# Side-chain swaps in a nanobody against an ArsR family transcriptional regulator

The starting design was a 124-residue nanobody (VHH) directed at an ArsR family transcriptional regulator.

Target sequence: METFPTPTGDEVLQMLAALGNPHRMRIVAALSEGRNYVSRLAREIGMSRPLLHMHLQRLEAAGLVTGTLELSEGGKAMKYFEVTPFVLHLTPETVADAARTLTDQDESKNETASTTKGAK

Starting nanobody: QVQLQESGGGLVQTGGSLRLSCKASGRTSSILAMAWSRQAPGKQREFVASILAIDGSTYYSGSVKGRFTVSRDNAKETVYLQMNDLKPEDSAVYYCAAADRSRALIFFRNLDYWGRGTQVTVSS

Co-folded model of the target and the binder:
Amino acid sequence: METFPTPTGDEVLQMLAALGNPHRMRIVAALSEGRNYVSRLAREIGMSRPLLHMHLQRLEAAGLVTGTLELSEGGKAMKYFEVTPFVLHLTPETVADAARTLTDQDESKNETASTTKGAK
Amino acid sequence: QVQLQESGGGLVQTGGSLRLSCKASGRTSSILAMAWSRQAPGKQREFVASILAIDGSTYYSGSVKGRFTVSRDNAKETVYLQMNDLKPEDSAVYYCAAADRSRALIFFRNLDYWGRGTQVTVSS
């Protein structure tokens, strides 16, 4: 009996934006093999801790990973991350259905971006 | 439009086994994925396992991987959860849930259809 508070279309866009980065795809792949804490994960994938924190924030905001505080044997809090199980099922029909729930905020961004040309 | 009915819960000793069933009825052809979740008193509902209708791919939470097996019998519209090596922390109400194929994105915490749940109690 649970419902999403966010429109499905906006969630799909957020998910696609979060996964549309090679670092974040590698982070998800590493976490799919088991939950891990930030410093060990950074070492295992060869990423600096600040960069990993930034990407984990993006993934967590999209619901792709979940952070949980746990006490270590020494009594210190450690933040573990694990993949939130998800499936993307993209067909013209599911995209069209999701699109019906989009808000206007993305249209404003798209219009601004499409009229802007970056300098070389 | 889809109804889900769990069965097979009960009392079992630590180290024991139990098999849960979830029978789907109604517009079952619209099901993209089915999942098991559980909720212990005072805790949030947590994902246990899932199975995709399209290719039978399975996914397990870390706490049950290697001990639990999800499977599907398409002819009976039924999904099973075989639970082996049960521990007291596995005690919970177990819910069957399903995602509709119209969904572009599925998070297994918030699925479209849910059963009423079946109690599993693991004694020491």

All structures and binding outcomes described here were computed, not measured. Numbering is sequential along each chain and follows no antibody scheme.

The nanobody sat mainly on its CDR3, which ran alongside the target strand spanning Phe86 to Leu88. Binder Ala104 and Ile106 formed backbone hydrogen bonds with target His89 and Val87, respectively, while binder Leu105 and Phe107 reached the helix bearing target Met15. Binder Leu32, Phe47 and Leu52 rested on target His89, Pro85 and Val87, in that order. Each round altered the incumbent, the best design so far, and was judged against it.

## Round 1: L111R

Leu111, in CDR3, had no steady target contact. In the L111R variant, predicted recognition of the target was poorer, and the swap was dropped. No reliable pose emerged, and the contacts did not explain why.

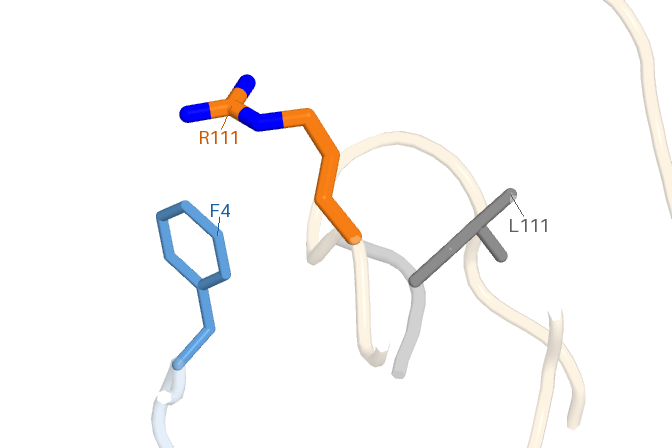
L111R with target Phe4; close-ups show the old side chain in gray, the new one in orange and target residues in blue. Throughout, dashed lines are the polar contacts of just the one model drawn; some don't hold up in repeat predictions, and the text doesn't count them.

## Round 2: F108E

Phe108, in CDR3, lay against target Pro85, Phe86 and Val87. Under F108E, the interface was predicted to weaken, so the incumbent stayed. The variant's placement was uncertain, probably because a carboxylate suited this nonpolar patch poorly.

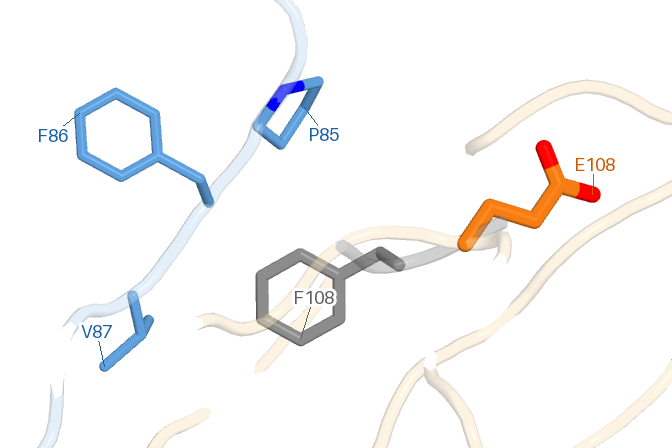
F108E, overlaid on the earlier design's pose, with target Pro85, Phe86 and Val87.

## Round 3: N110W

Asn110, in CDR3, rested on Phe4 of the target's N-terminal loop. The N110W change was predicted to hurt binding and was rejected. No dependable arrangement was found; the indole may have been too bulky here.

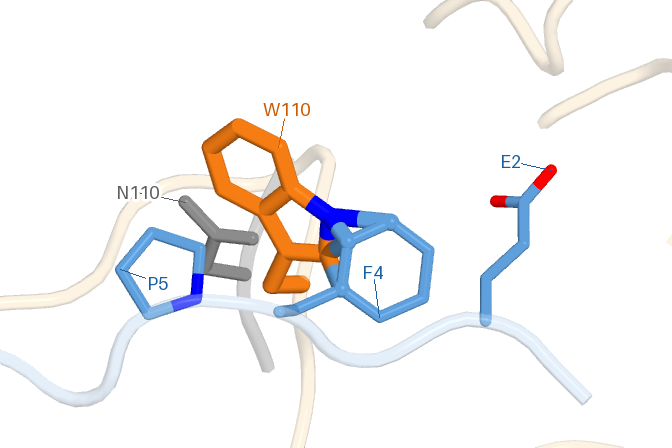
N110W with target Glu2, Phe4 and Pro5.

## Round 4: I106G and F108I

CDR3 Ile106 lay against target Val87 and paired with its backbone, while Phe108 covered target Pro85 to Val87. In the double variant, computed recognition was poorer, and neither swap was kept. Its pose was unresolved. Glycine may have loosened the backbone pairing, but either swap could have been responsible.

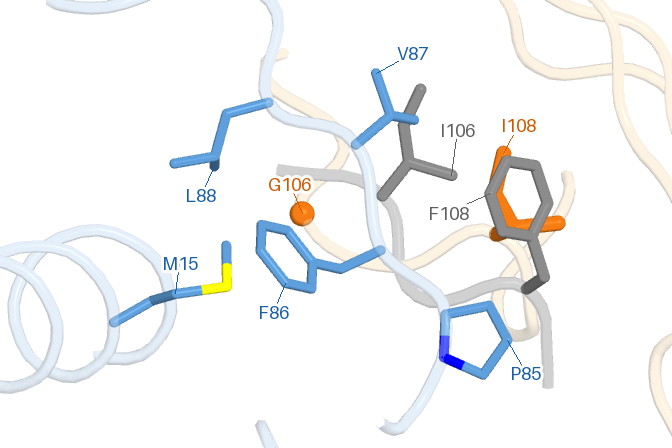
I106G and F108I with target Met15 and Pro85 to Leu88.

## Round 5: A33L and F107W

Ala33, in CDR1, made no lasting contact, and CDR3 Phe107 touched target Met15, Gly63 and Phe86. Under these swaps, the modelled interface became stronger, and the variant became the incumbent.

Leu33 reached target Val87, and Trp107 added target Thr84 to the old ring's partners. Binder Arg103, Ala104 and Leu105 also gained contact with target Thr6, Val12 and Pro7, respectively. The larger side chains plausibly covered more nonpolar surface, although their contributions could not be separated.

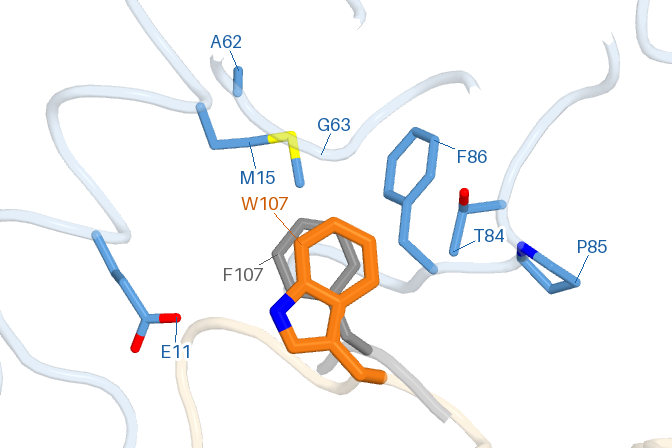
F107W with target residues including Met15, Gly63, Thr84 and Phe86.

## Round 6: F108Y

Phe108 still lay on target Pro85, Phe86 and Val87. The F108Y change was predicted to be roughly neutral for binding, so phenylalanine stayed. Tyr108 kept those contacts and formed a backbone hydrogen bond with target Pro85. The ring apparently did much the same job with or without a hydroxyl.

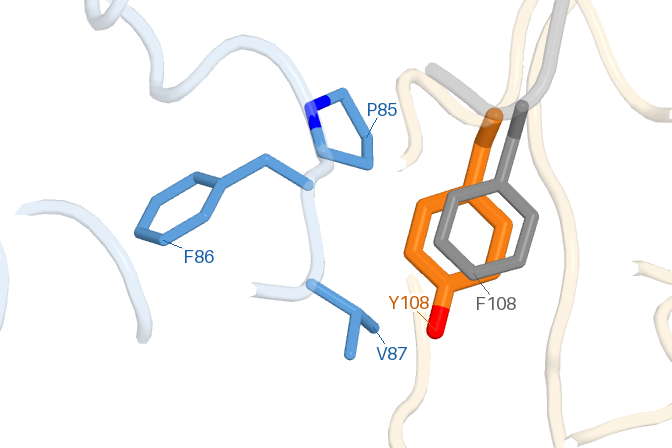
F108Y with target Pro85, Phe86 and Val87.

## Round 7: Y59W and L105F

In the incumbent, CDR2 Tyr59 touched target Pro85, and CDR3 Leu105 nestled among target Pro7, Glu11, Val12, Met15 and Leu88. In the variant, predicted recognition was far poorer, and the pair was discarded. It could not be placed reliably. A rigid ring may have crowded the leucine's site, though Y59W could also have contributed.

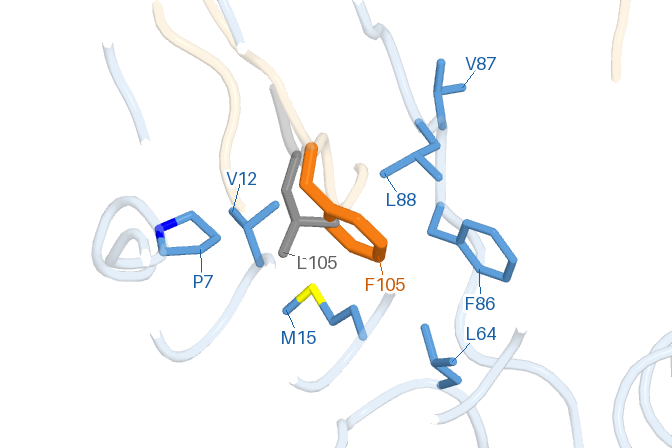
L105F with target residues including Pro7, Val12, Met15 and Leu88.

## Round 8: A104L, I106L and D112F

Within CDR3, Ala104 touched target Val12 and Thr94 and paired with the target His89 backbone. Ile106 paired with target Val87, and Asp112 had no steady partner. Under these swaps, the computed interface became much weaker, and none was retained. The binding mode was uncertain. Extra bulk at 104 or loss of strand-favoring β-branching at 106 might have disturbed the pairing.

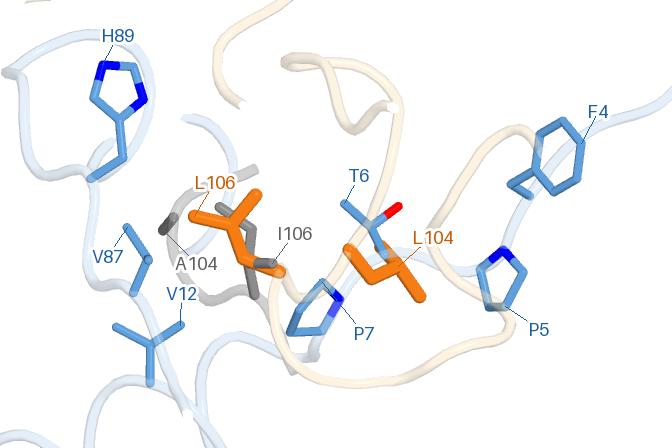
A104L and I106L, overlaid on the earlier pose, with target residues including Val12, Val87 and His89.

## Round 9: L32F and Y113D

CDR1 Leu32 leaned on target His89, whereas CDR3 Tyr113 made no persistent contact. The combined change was predicted to hurt binding severely and was rejected. No trustworthy pose remained to show whether the added ring or the new charge mattered more.

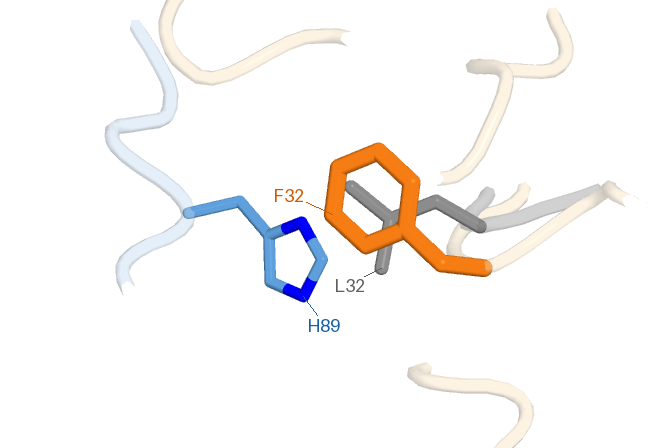
L32F with target His89.

## Round 10: L105R

Binder Leu105 occupied the largely nonpolar site between the target's Met15 helix and Leu88. In the L105R variant, predicted recognition was far poorer, so leucine stayed. The model settled on no clear pose. This lone swap suggested that a long, charged side chain fitted badly, despite nearby target Glu11.

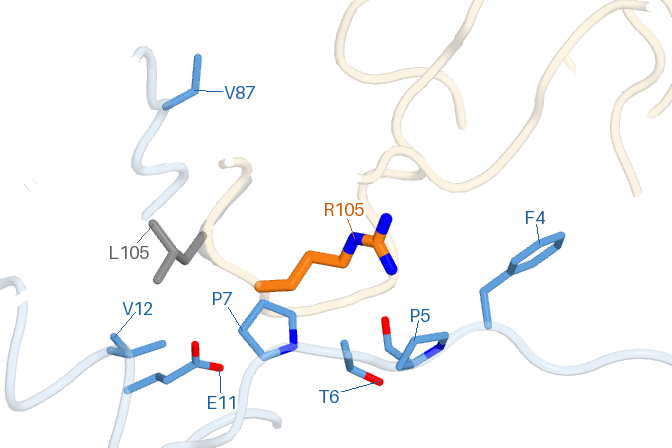
L105R, overlaid on the earlier pose, with target residues including Pro7, Glu11 and Val12.

## Round 11: L105K and N110G

Binder Leu105 filled that same site, while Asn110 only grazed target Pro5. Under the two swaps, the interface was predicted to weaken sharply, and both were dropped. Placement was unreliable. Lysine probably shared arginine's drawback, though glycine may also have slackened CDR3.

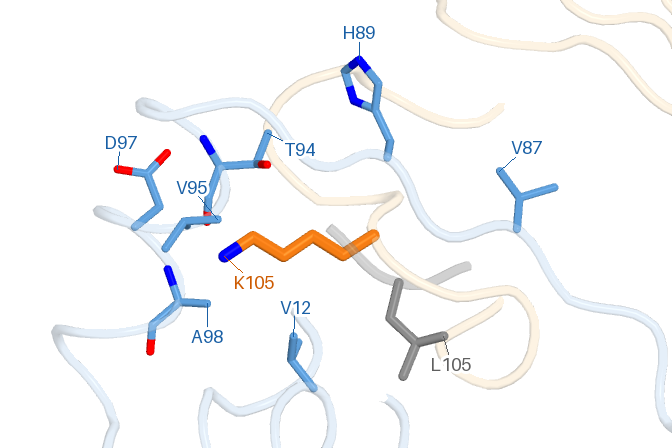
L105K, overlaid on the earlier pose, with target residues including Val12, His89 and Thr94.

## Round 12: L105W and D112E

Binder Leu105 lay against target Val12, Met15 and their neighbors; Asp112 had no stable contact. The paired change was predicted to hurt binding greatly, and the incumbent stood. No firm pose was obtained. Oversized tryptophan seemed a likelier cause than the conservative D112E, though neither was tested alone.

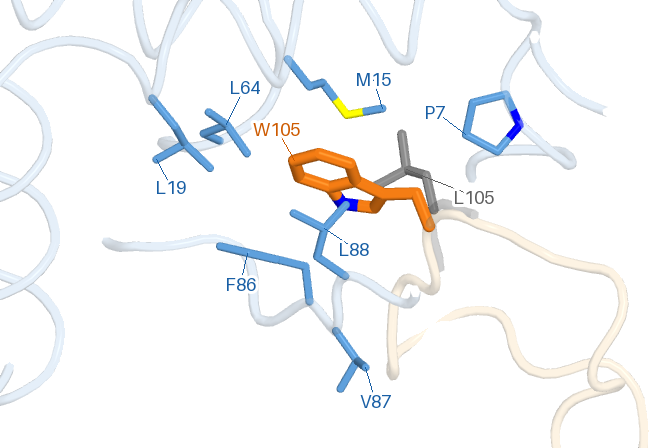
L105W with target residues including Pro7, Met15, Leu64 and Leu88.

## Round 13: I106W and F108V

Binder Ile106 and Phe108 both touched target Val87, with Phe108 extending over target Pro85 and Phe86. In the variant, modelled recognition was much poorer, and it was set aside. Its position was ill defined. Added bulk at 106, shorter reach at 108, or both may have spoiled the fit along the strand.

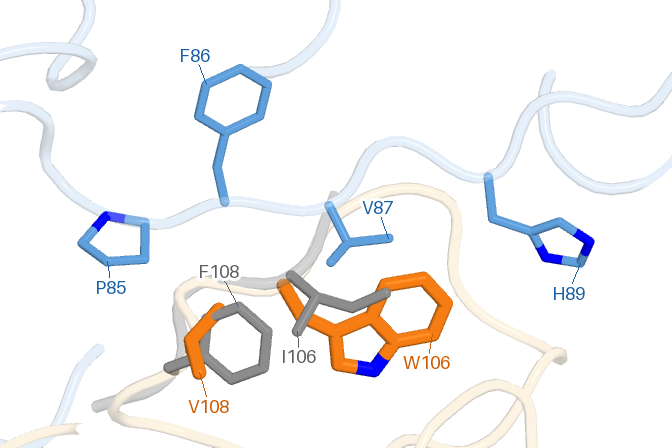
I106W and F108V with target Pro85, Phe86, Val87 and His89.

## Round 14: N110P and D112E

Binder Asn110 brushed target Pro5, and Asp112 lacked a steady partner. Under these swaps, the predicted interface became far weaker, so neither was adopted. The complex could not be modelled with confidence. Proline may have distorted CDR3, but D112E could not be ruled out.

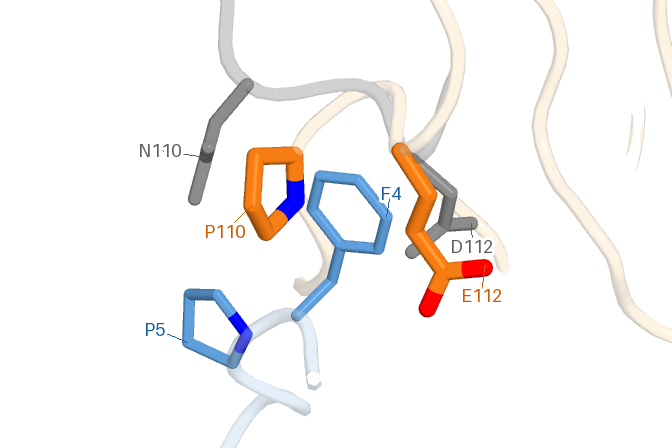
N110P and D112E, overlaid on the earlier pose, with target Phe4 and Pro5.

## Round 15: F108L

Binder Phe108 covered target Pro85, Phe86 and Val87. The F108L change was predicted to help binding greatly and gave a new incumbent.

Leu108 kept the same partners and formed a backbone hydrogen bond with target Pro85. Binder Trp107 gained a hydrogen bond to target Glu11, and Arg109 settled against target Pro85. Tyr108 had made the same backbone bond without benefit, so that bond alone was an unlikely explanation. The smaller, still nonpolar leucine perhaps let the loop seat more closely.

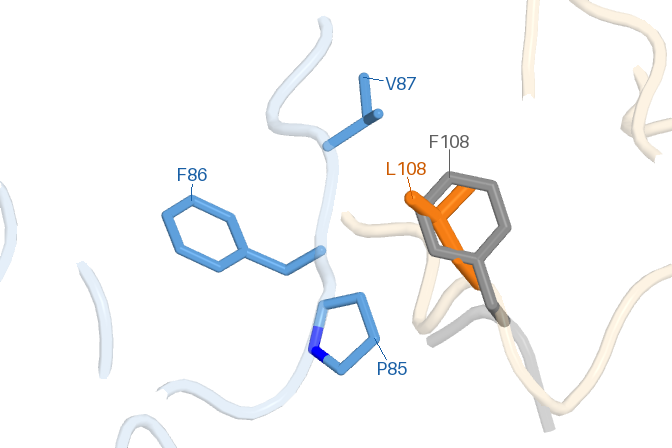
F108L with target Pro85, Phe86 and Val87.

## Round 16: L108N

Binder Leu108 paired with the target Pro85 backbone and lay across target Pro85 to Val87. In the L108N variant, computed recognition was far poorer, and leucine was retained. No credible pose was found. Because asparagine resembles leucine in shape, its polarity was the probable cause.

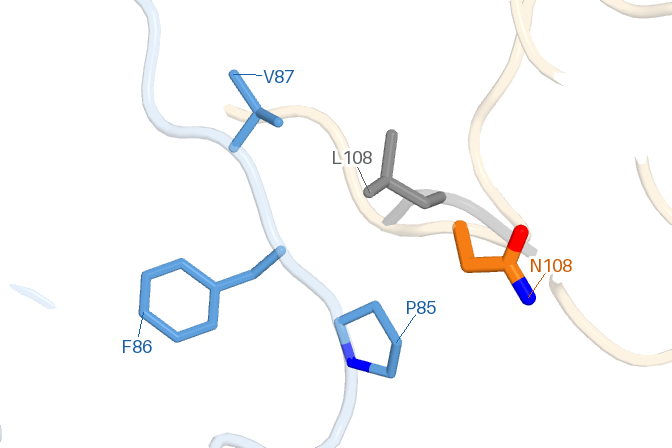
L108N with target Pro85, Phe86 and Val87.

## Round 17: G56D, R103S and D112S

CDR2 Gly56 and CDR3 Asp112 had no steady contacts, while CDR3 Arg103 now only skimmed target His89 and Thr94. Under the three swaps, the interface was predicted to strengthen, and all were carried forward.

Asp56 found no lasting partner, Ser103 lightly touched target Thr6, His89 and Thr94, and Ser112 grazed target Thr3. The hydrogen bond from binder Trp107 to target Glu11 disappeared. These contacts did not explain the gain, and no single swap could be credited.

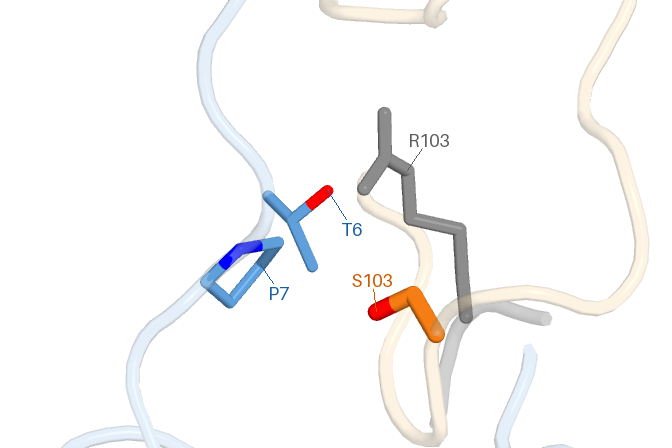
R103S with target Thr6 and Pro7.

## Round 18: S103T and L108Y

Binder Ser103 lay at the margin near target Thr6, His89 and Thr94, and Leu108 sat on target Pro85 to Val87. The double change was predicted to hurt binding markedly and was rejected.

Thr103 added a faint contact with target Pro7. Tyr108 preserved the leucine's contacts and backbone bond, but binder Arg109 lost its contact with target Pro85. Since tyrosine had earlier only matched phenylalanine, restoring a ring probably undid the benefit of leucine, although S103T was not tested separately.

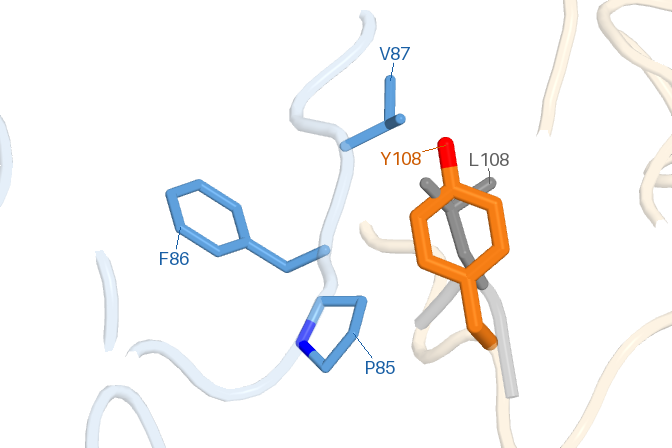
L108Y with target Pro85, Phe86 and Val87.

## The resulting design

The best design came from round 17 and carried A33L, G56D, R103S, F107W, F108L and D112S. It was predicted to bind far better than the start, with a confidently modelled interface.

Final nanobody: QVQLQESGGGLVQTGGSLRLSCKASGRTSSILLMAWSRQAPGKQREFVASILAIDDSTYYSGSVKGRFTVSRDNAKETVYLQMNDLKPEDSAVYYCAAADRSSALIWLRNLSYWGRGTQVTVSS

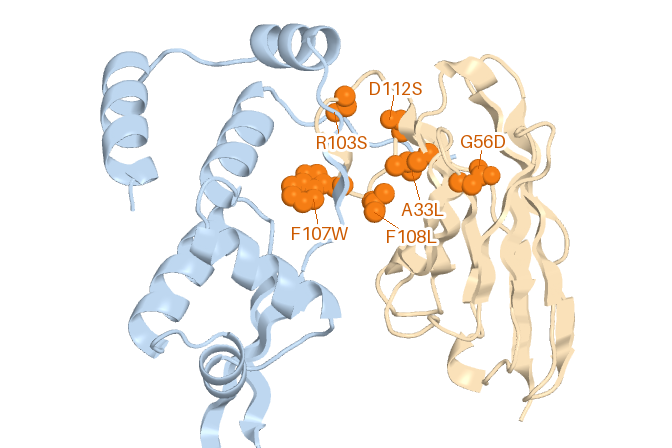
The whole final complex, with the target in pale blue, the binder in pale orange and side chains that differ from the start as orange spheres.

## What the predictions favored

The predictions favored a CDR3 whose residues 104, 106 and 108 paired through the backbone with target His89, Val87 and Pro85. Leucine was the best side chain tried at 108, ahead of aromatic rings, and polar or acidic replacements fared badly. Leucine also suited 105, between target Val12, Met15 and Leu88, where every variant with a basic or aromatic residue was much worse. Small Ala104 and β-branched Ile106 were best left in place, though each was changed only alongside other swaps.

Tryptophan at 107, against target Met15 and Phe86, and leucine at 33, against target Val87, were favored as a pair. Binder Leu32, Phe47 and Arg109 supported the strand's flanks, while Arg45, Asn110 and Trp114 met the target's N-terminal loop. The results argued against charge in the nonpolar core, extra bulk at 104 to 106 and, more tentatively, glycine or proline at the CDR3 positions tried. Even Leu111, without a steady target contact, could not be exchanged for arginine without a predicted loss.